User: What is the target?

Expert: An ArsR/SmtB family metalloregulator transcription factor from Nicoliella spurrieriana, possibly just one domain of it.

User: Here is its sequence: MLSNINRLKILYLLDGQALSVNQIAEAIQLEQSAVSHQLKILRDFQLVNVNQVGKNKEYQVDDPHIFDIINEAVEHSDHVMRGVEHGK

And the starting antibody Fv: VH: EVQLVESGAEVKKPGSSVKVSCMASGGTFSTQGFSWVRQAPGQGLEWMGGIFVRSGTTNYAQKFQGRVTITADASTSTVYMELSSLRSEDTAVYYCARIEIVDSGFKITSILDVWGQGTTVTVSS VL: QSALTQPASLSGSPGQSITISCSGSSSNVRRLDAVSWYQQHPGKAPKLIIYDDSKRPSGVSDRLSGSKSGTTASLTISGLQAEDEADYYCSSNKYFFKSVFGGGTKLTVL

Computed backbone of the complex, before any changes:
Amino acid sequence: MLSNINRLKILYLLDGQALSVNQIAEAIQLEQSAVSHQLKILRDFQLVNVNQVGKNKEYQVDDPHIFDIINEAVEHSDHVMRGVEHGK
Amino acid sequence: EVQLVESGAEVKKPGSSVKVSCMASGGTFSTQGFSWVRQAPGQGLEWMGGIFVRSGTTNYAQKFQGRVTITADASTSTVYMELSSLRSEDTAVYYCARIEIVDSGFKITSILDVWGQGTTVTVSS
Amino acid sequence: QSALTQPASLSGSPGQSITISCSGSSSNVRRLDAVSWYQQHPGKAPKLIIYDDSKRPSGVSDRLSGSKSGTTASLTISGLQAEDEADYYCSSNKYFFKSVFGGGTKLTVL
Repeated sequence: MLSNINRLKILYLLDGQALSVNQIAEAIQLEQSAVSHQLKILRDFQLVNVNQVGKNKEYQVDDPHIFDIINEAVEHSDHVMRGVEHGK
Repeated sequence: EVQLVESGAEVKKPGSSVKVSCMASGGTFSTQGFSWVRQAPGQGLEWMGGIFVRSGTTNYAQKFQGRVTITADASTSTVYMELSSLRSEDTAVYYCARIEIVDSGFKITSILDVWGQGTTVTVSS
Repeated sequence: QSALTQPASLSGSPGQSITISCSGSSSNVRRLDAVSWYQQHPGKAPKLIIYDDSKRPSGVSDRLSGSKSGTTASLTISGLQAEDEADYYCSSNKYFFKSVFGGGTKLTVL
């Protein structure tokens, strides 16, 4: 599930906000069909919900534990990068 | 390279509205986003809202929701911020700034990489 | 929404190094967001000096460096000079989400 970089980007964007397919596609520079495909996968795993807001659908994350996992991955990556900078 | 030039200083009465313009040159206007940030005398920076031109999507700080409107005119490459129901605490310098999207691994964030010179709006009776 | 806390003022002498802190709440959102720093001289517009925690835009001195650990970001200015006297703001925000600025730090060079 989280090995796909585009799904990680989508989950990152949906932390604390609800966005439409068009807004997500604009942010990550992908075609709307590719974003919709990733959102379907995330919905099938019950990681995101969809709501109708006016004429558009908006997606949001239901389970905040996903952000804990993402935070751990980011902290590990940042820790390694800072270690390299200090060791120079 | 993108440059932002804002409209001139304004003096306004309480209860009125102000509309500040921000003309962008360089780059492709339709693919850009812009924020409005204000700074009251002796105070810090306060984000008011922003717009992405292509989608027309706006986002406003809750403090200004209902009083601020941000629009864009692609034919003149100009972004506007209109603030209504002015009060003395709205006295500030109003900056426009270009939003740059930063993709660093899976993080998608934004920064304000180009700033206008600021427009002083003074609200006094 | 997370608030960003900075010291209101700091001072240093020419040639010294100084570090300006920027602390967020313990919210998980802050650990995901990249931090940027802005410098503002009196009467001037803010200028981006650090983005993505530690990267410098072209033309920004390598005396300025940024770092982040957990919910705290730091801006370090080495070899302090008179032109470093300015206000400094940290910021952390996602695409399409509110821009959040710290309260600002007035740096005085004595």

Where is the site?

Expert: It spans several helices and a loop. With each chain numbered sequentially, heavy Phe106 and Ile108 cover a largely hydrophobic patch including target Leu8, Tyr12, Leu13 and Val74. Heavy Asp103 pairs with target Lys9, and light Tyr95 meets target Glu26 and Ala27. All structures and outcomes here are computed, not measured.

User: Tell me whether heavy R54S with light N28Q and K94Q affects binding.

Expert: It seems to: predicted binding weakens. Light Lys94 hydrogen-bonds to the target's Asp15 backbone, whereas glutamine only grazes that loop. That loss may outweigh heavy Ser54's new hydrogen bond to target Glu26. Light position 28 makes no lasting contact either way.

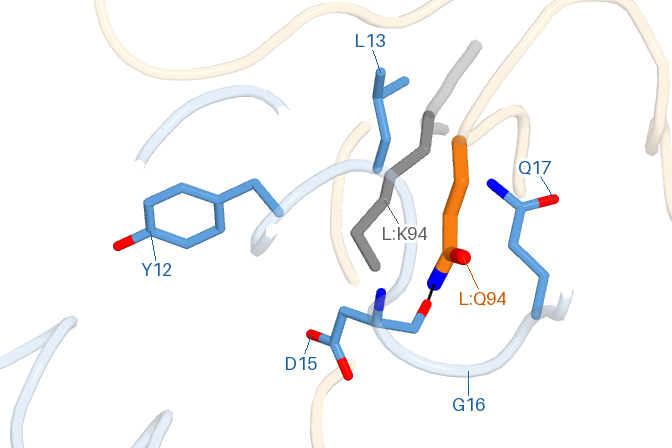
Light K94Q near target Leu13, Asp15 and Gln17, with the old side chain gray, the new orange and target residues blue. Throughout, dashed lines are the polar contacts of just the one model drawn; only those that persist from model to model count as bonds in the text.

User: Do heavy T57K and D103G with light L32F render the binder less effective?

Expert: Yes, far less in the prediction, which finds no reliable pose. Glycine cannot keep heavy Asp103's salt bridge to target Lys9, a plausible cause, since the other two positions had little or no contact.

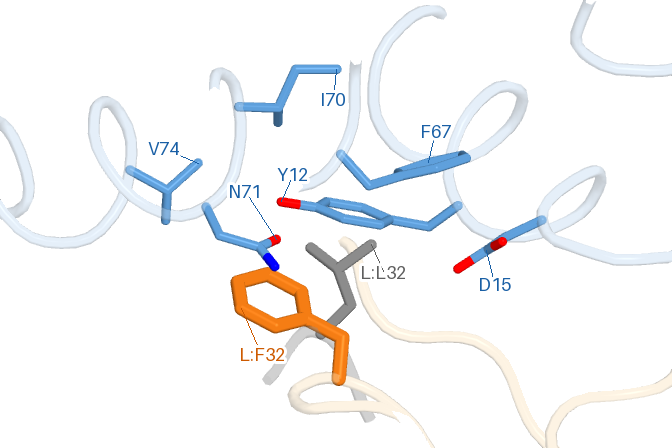
Light L32F near target Tyr12, Phe67 and Asn71.

User: Is the design with heavy D103P and I108F plus light D33I a weaker or stronger partner?

Expert: Weaker, as modelled, and its placement is uncertain. Proline removes the same salt bridge, and phenylalanine may crowd heavy Ile108's niche among target Lys9, Leu13, Ala27 and Ile28. Light Asp33 had no stable contact to lose.

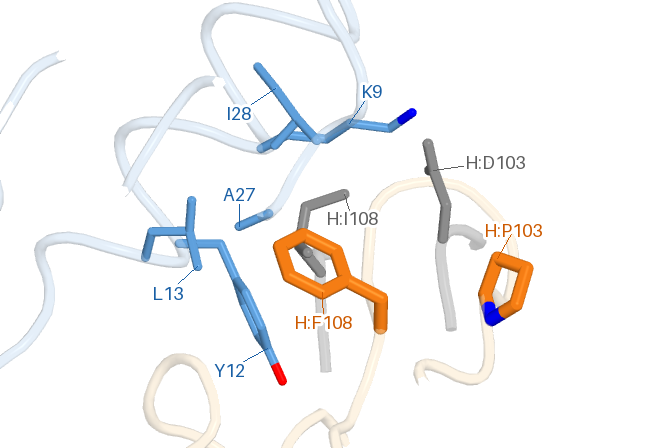
Heavy I108F and D103P near target Lys9, Leu13 and Ile28.

User: Is heavy F106V with light F96N going to bind worse?

Expert: No, better by prediction, so this becomes the incumbent. Heavy Val106 keeps target Leu8 and Val74, trades Tyr12 for Ala73 and Ser77, and bonds to Ser77 through its backbone, as does heavy Ser104. Perhaps the smaller side chain lets the loop settle closer. Light Asn96 hydrogen-bonds to target Gln17, which phenylalanine only brushed. Either mutation could be responsible.

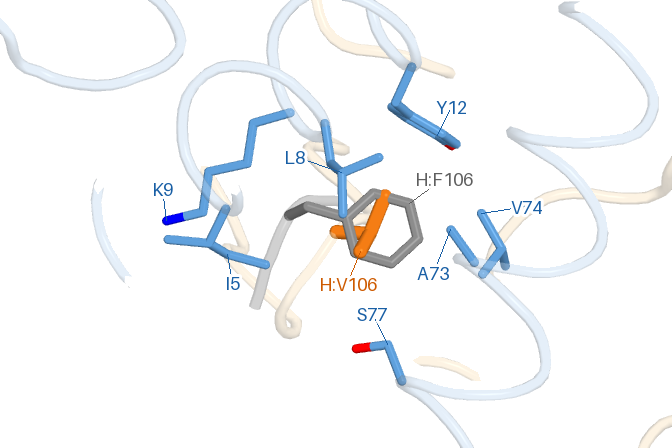
Heavy F106V near target Leu8, Val74 and Ser77.

User: Do heavy T57Y and V106L affect binding?

Expert: They seem to: modelled binding weakens. Heavy Tyr57 rests on target Gln23 as threonine did. Heavy Leu106 reaches target Ile5 and Tyr12, but both Ser77 bonds disappear, along with the incumbent's salt bridge from heavy Lys107 to target Asp78. The longer side chain may displace the loop.

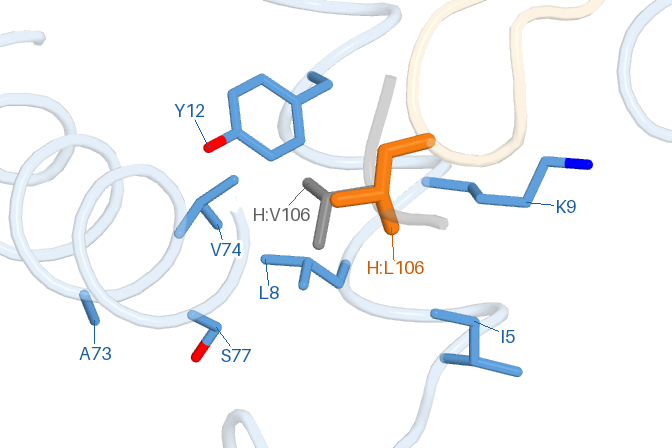
Heavy V106L near target Ile5, Leu8 and Ser77.

User: Do heavy I101L and I108V make it less effective?

Expert: Yes, much less, the model predicts. Heavy Leu101 loosens from target Ala27. Heavy Val108, one carbon shorter, loses target Lys9 and only skims Leu13, Ala27 and Ile28, suggesting an underfilled niche. The Ser77 bonds go too.

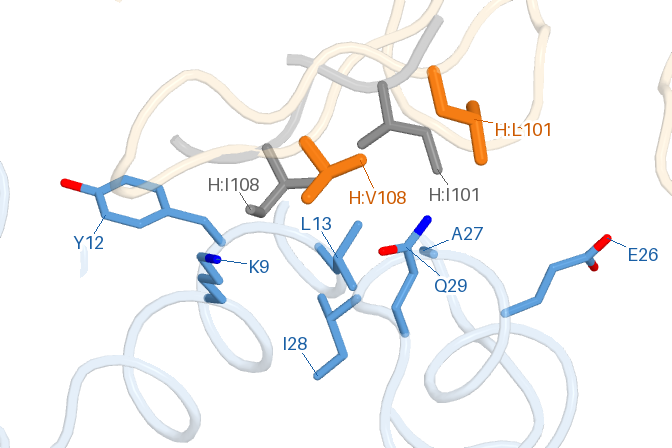
Heavy I108V and I101L near target Leu13, Ala27 and Ile28.

User: Are heavy V106F and K107V with light D33F weakening or strengthening?

Expert: Greatly weakening, the prediction suggests, with no dependable pose. Hydrophobic replacements cannot maintain heavy Lys107's salt bridge to target Asp78 or the hydrogen bond light Asp33 now makes to target Tyr12. Bulk at heavy 106 may add to the cost.

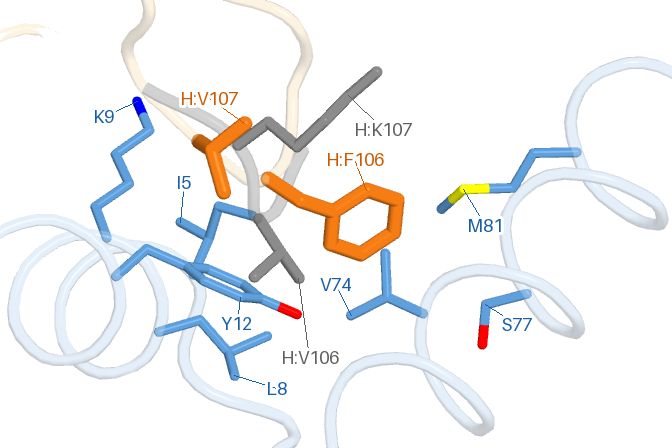
Heavy V106F and K107V near target Tyr12, Val74 and Ser77.

User: Will heavy I101L with V106F bind worse?

Expert: Yes, worse in the model. Heavy Leu101 keeps target Ala27 this time. Heavy Phe106 reaches target Ile5 and Met81, but the Ser77 bonds and Asp78 salt bridge vanish, as with leucine there. Light Arg31's pairing with target Glu75 apparently cannot compensate.

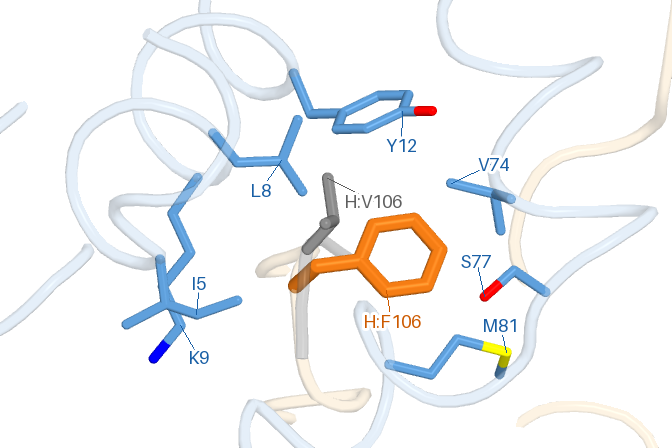
Heavy V106F near target Ile5, Ser77 and Met81.

User: Tell me whether heavy T31K and V53L with light K98P affect binding.

Expert: They seem to: predicted binding improves, giving a new incumbent. Heavy Leu53 just brushes target Glu26, and the other two positions have no persistent contact before or after. Nearby, heavy Arg54 gains packing and a backbone hydrogen bond with target Glu26, and heavy Ser55 meets target Asn22, although heavy Thr109 leaves target Tyr12. The benefit may come indirectly, through loop shape.

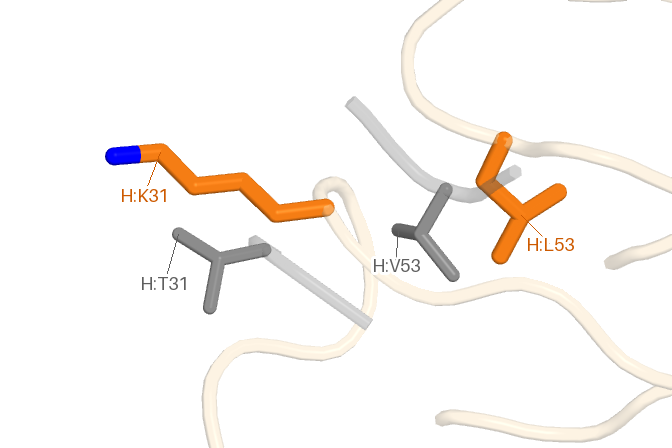
Heavy V53L and T31K, with no target residue close enough to draw.

User: Do heavy F52Y, R54L and T57S render it less effective?

Expert: No, it is predicted to be about equally effective, so the incumbent stays. Heavy Tyr52 and Leu54 preserve the contacts with target Glu26, including the backbone bond, which needs no arginine side chain. Heavy Ser57 adds a hydrogen bond to target Gln23, without evident net benefit.

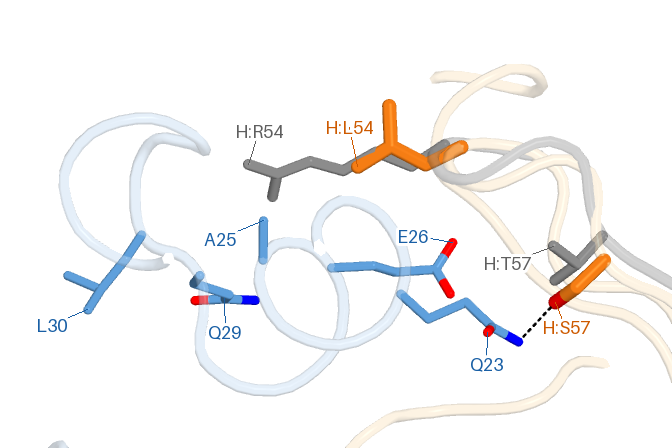
Heavy R54L and T57S near target Gln23 and Glu26.

User: Is heavy I101L with light D33P and Y95R a weaker or stronger partner?

Expert: Far weaker, as computed, and the pose shifts. Light Tyr95 lay against target Leu13, Leu19, Gln23, Glu26 and Ala27, hydrogen-bonding as well. Arginine keeps Leu19 and a backbone bond to Gln17 but turns toward target Glu58, and that salt bridge seems a poor trade for the ring. Light Pro33 also loses target Tyr12, and heavy Leu101 loses target Glu26.

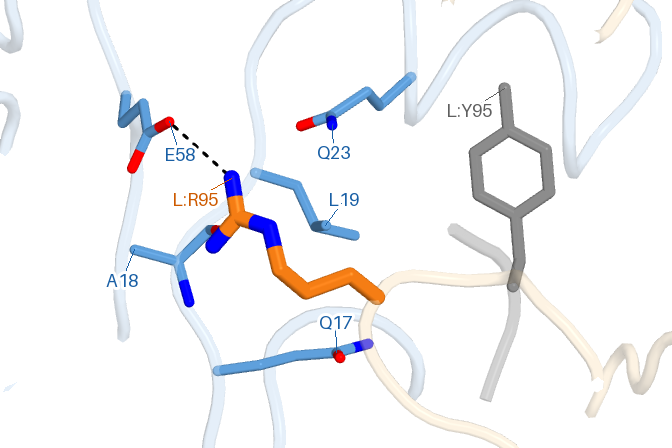
Light Y95R near target Gln17, Leu19 and Glu58, with the old binder laid onto the new pose.

User: Are heavy R54Y, D103P and I108L going to make binding worse?

Expert: Yes, much worse by prediction, with no trustworthy pose. Proline again removes the bridge to target Lys9, leucine may fit heavy Ile108's niche poorly, and tyrosine could disturb the contact with target Glu26. Their shares cannot be separated.

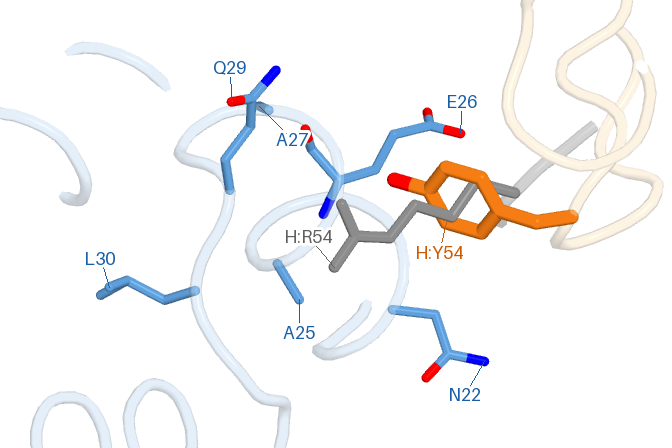
Heavy R54Y near target Asn22 and Glu26, with the variant laid onto the earlier design's pose.

User: Do heavy G33S, F52Y and S110I affect binding?

Expert: They seem to: computed binding improves, and this is the new incumbent. Heavy Ser33 comes within slight reach of target Glu26, heavy Tyr52 lies against it as phenylalanine did, and heavy position 110 still makes no lasting contact. Light Lys94 gains target Leu13, but it also did so in the neutral design containing F52Y, so contacts leave the gain largely unexplained.

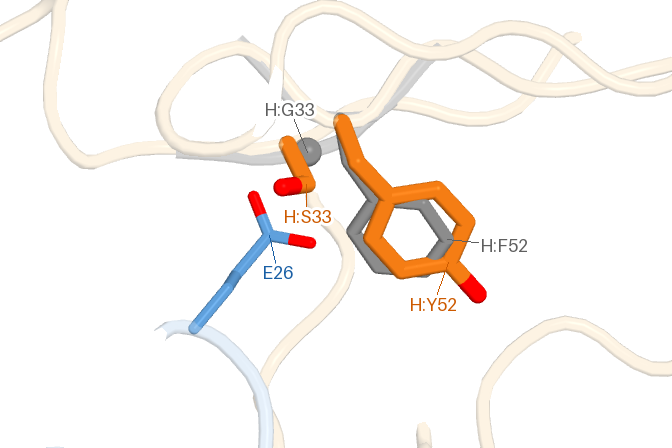
Heavy F52Y and G33S beside target Glu26.

User: Do heavy Y52F, T57G and V106F make it less effective?

Expert: Yes, predicted binding is far weaker. Heavy Phe52 keeps target Glu26, but heavy Gly57 has no side chain to meet target Gln23. Heavy Phe106 adds target Ile5, while heavy Lys107 loses target Val74 and Asp78, and heavy Ile108 loses target Lys9. Again, bulk seems to unsettle its neighbors.

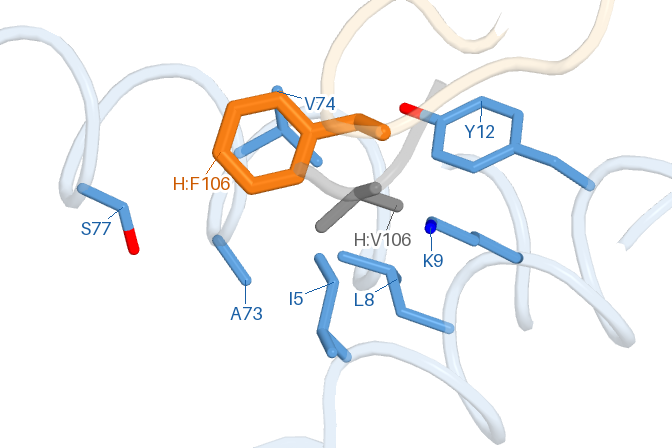
Heavy V106F near target Ile5, Leu8 and Val74.

User: Is heavy I101Y with light S54L and N96P weaker or stronger?

Expert: Weaker, the model suggests. Heavy Tyr101 keeps target Ala27 but loses Glu26. Light Pro96 retains target Leu19 but cannot reproduce asparagine's hydrogen bond to Gln17. Light Leu54, where serine grazed target Glu85, now touches Arg82, apparently too little to compensate.

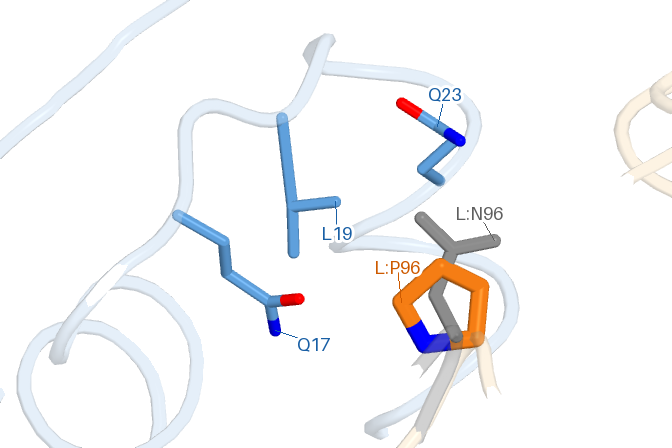
Light N96P near target Gln17 and Leu19.

User: Which design is best overall?

Expert: The incumbent, carrying heavy T31K, G33S, F52Y, V53L, F106V and S110I with light F96N and K98P. Its predicted binding is far better than the start's, with a confidently modelled interface.

Its sequence is: VH: EVQLVESGAEVKKPGSSVKVSCMASGGTFSKQSFSWVRQAPGQGLEWMGGIYLRSGTTNYAQKFQGRVTITADASTSTVYMELSSLRSEDTAVYYCARIEIVDSGVKITIILDVWGQGTTVTVSS VL: QSALTQPASLSGSPGQSITISCSGSSSNVRRLDAVSWYQQHPGKAPKLIIYDDSKRPSGVSDRLSGSKSGTTASLTISGLQAEDEADYYCSSNKYNFPSVFGGGTKLTVL

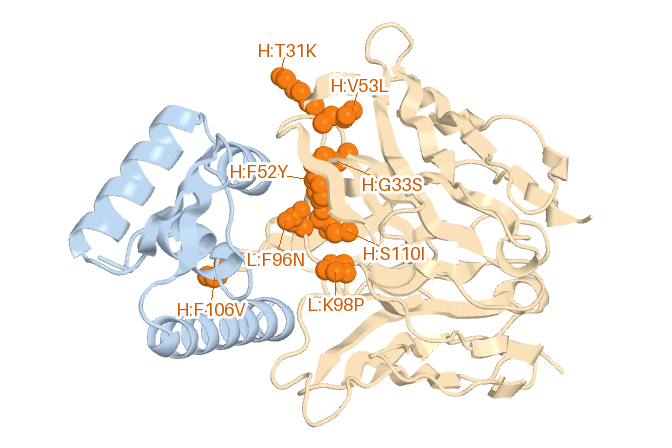
The final complex, with the target pale blue, the binder pale orange and side chains that differ from the start as orange spheres.

User: What does this target want from a binder?

Expert: The predictions favor a closely fitted hydrophobic center: isoleucine at heavy 108 against target Tyr12, Leu13 and Ile28, isoleucine at heavy 101 on Ala27, and compact valine at heavy 106 on Leu8 and Val74. Around it, they favor heavy Asp103 and Lys107 pairing with target Lys9 and Asp78.

Light Tyr95 supplies broad aromatic contact, while light Asp33, Lys94 and Asn96 hydrogen-bond to target Tyr12, the Asp15 backbone and Gln17, respectively. Target Glu26 takes an aromatic ring at heavy 52 and a backbone bond from heavy 54, and target Gln23 accepts threonine or serine at heavy 57.

Because mutations come in groups, individual preferences are inferences. Still, the predictions favor avoiding bulk at heavy 106, replacement of either isoleucine or light Tyr95, and loss of those salt bridges and hydrogen bonds.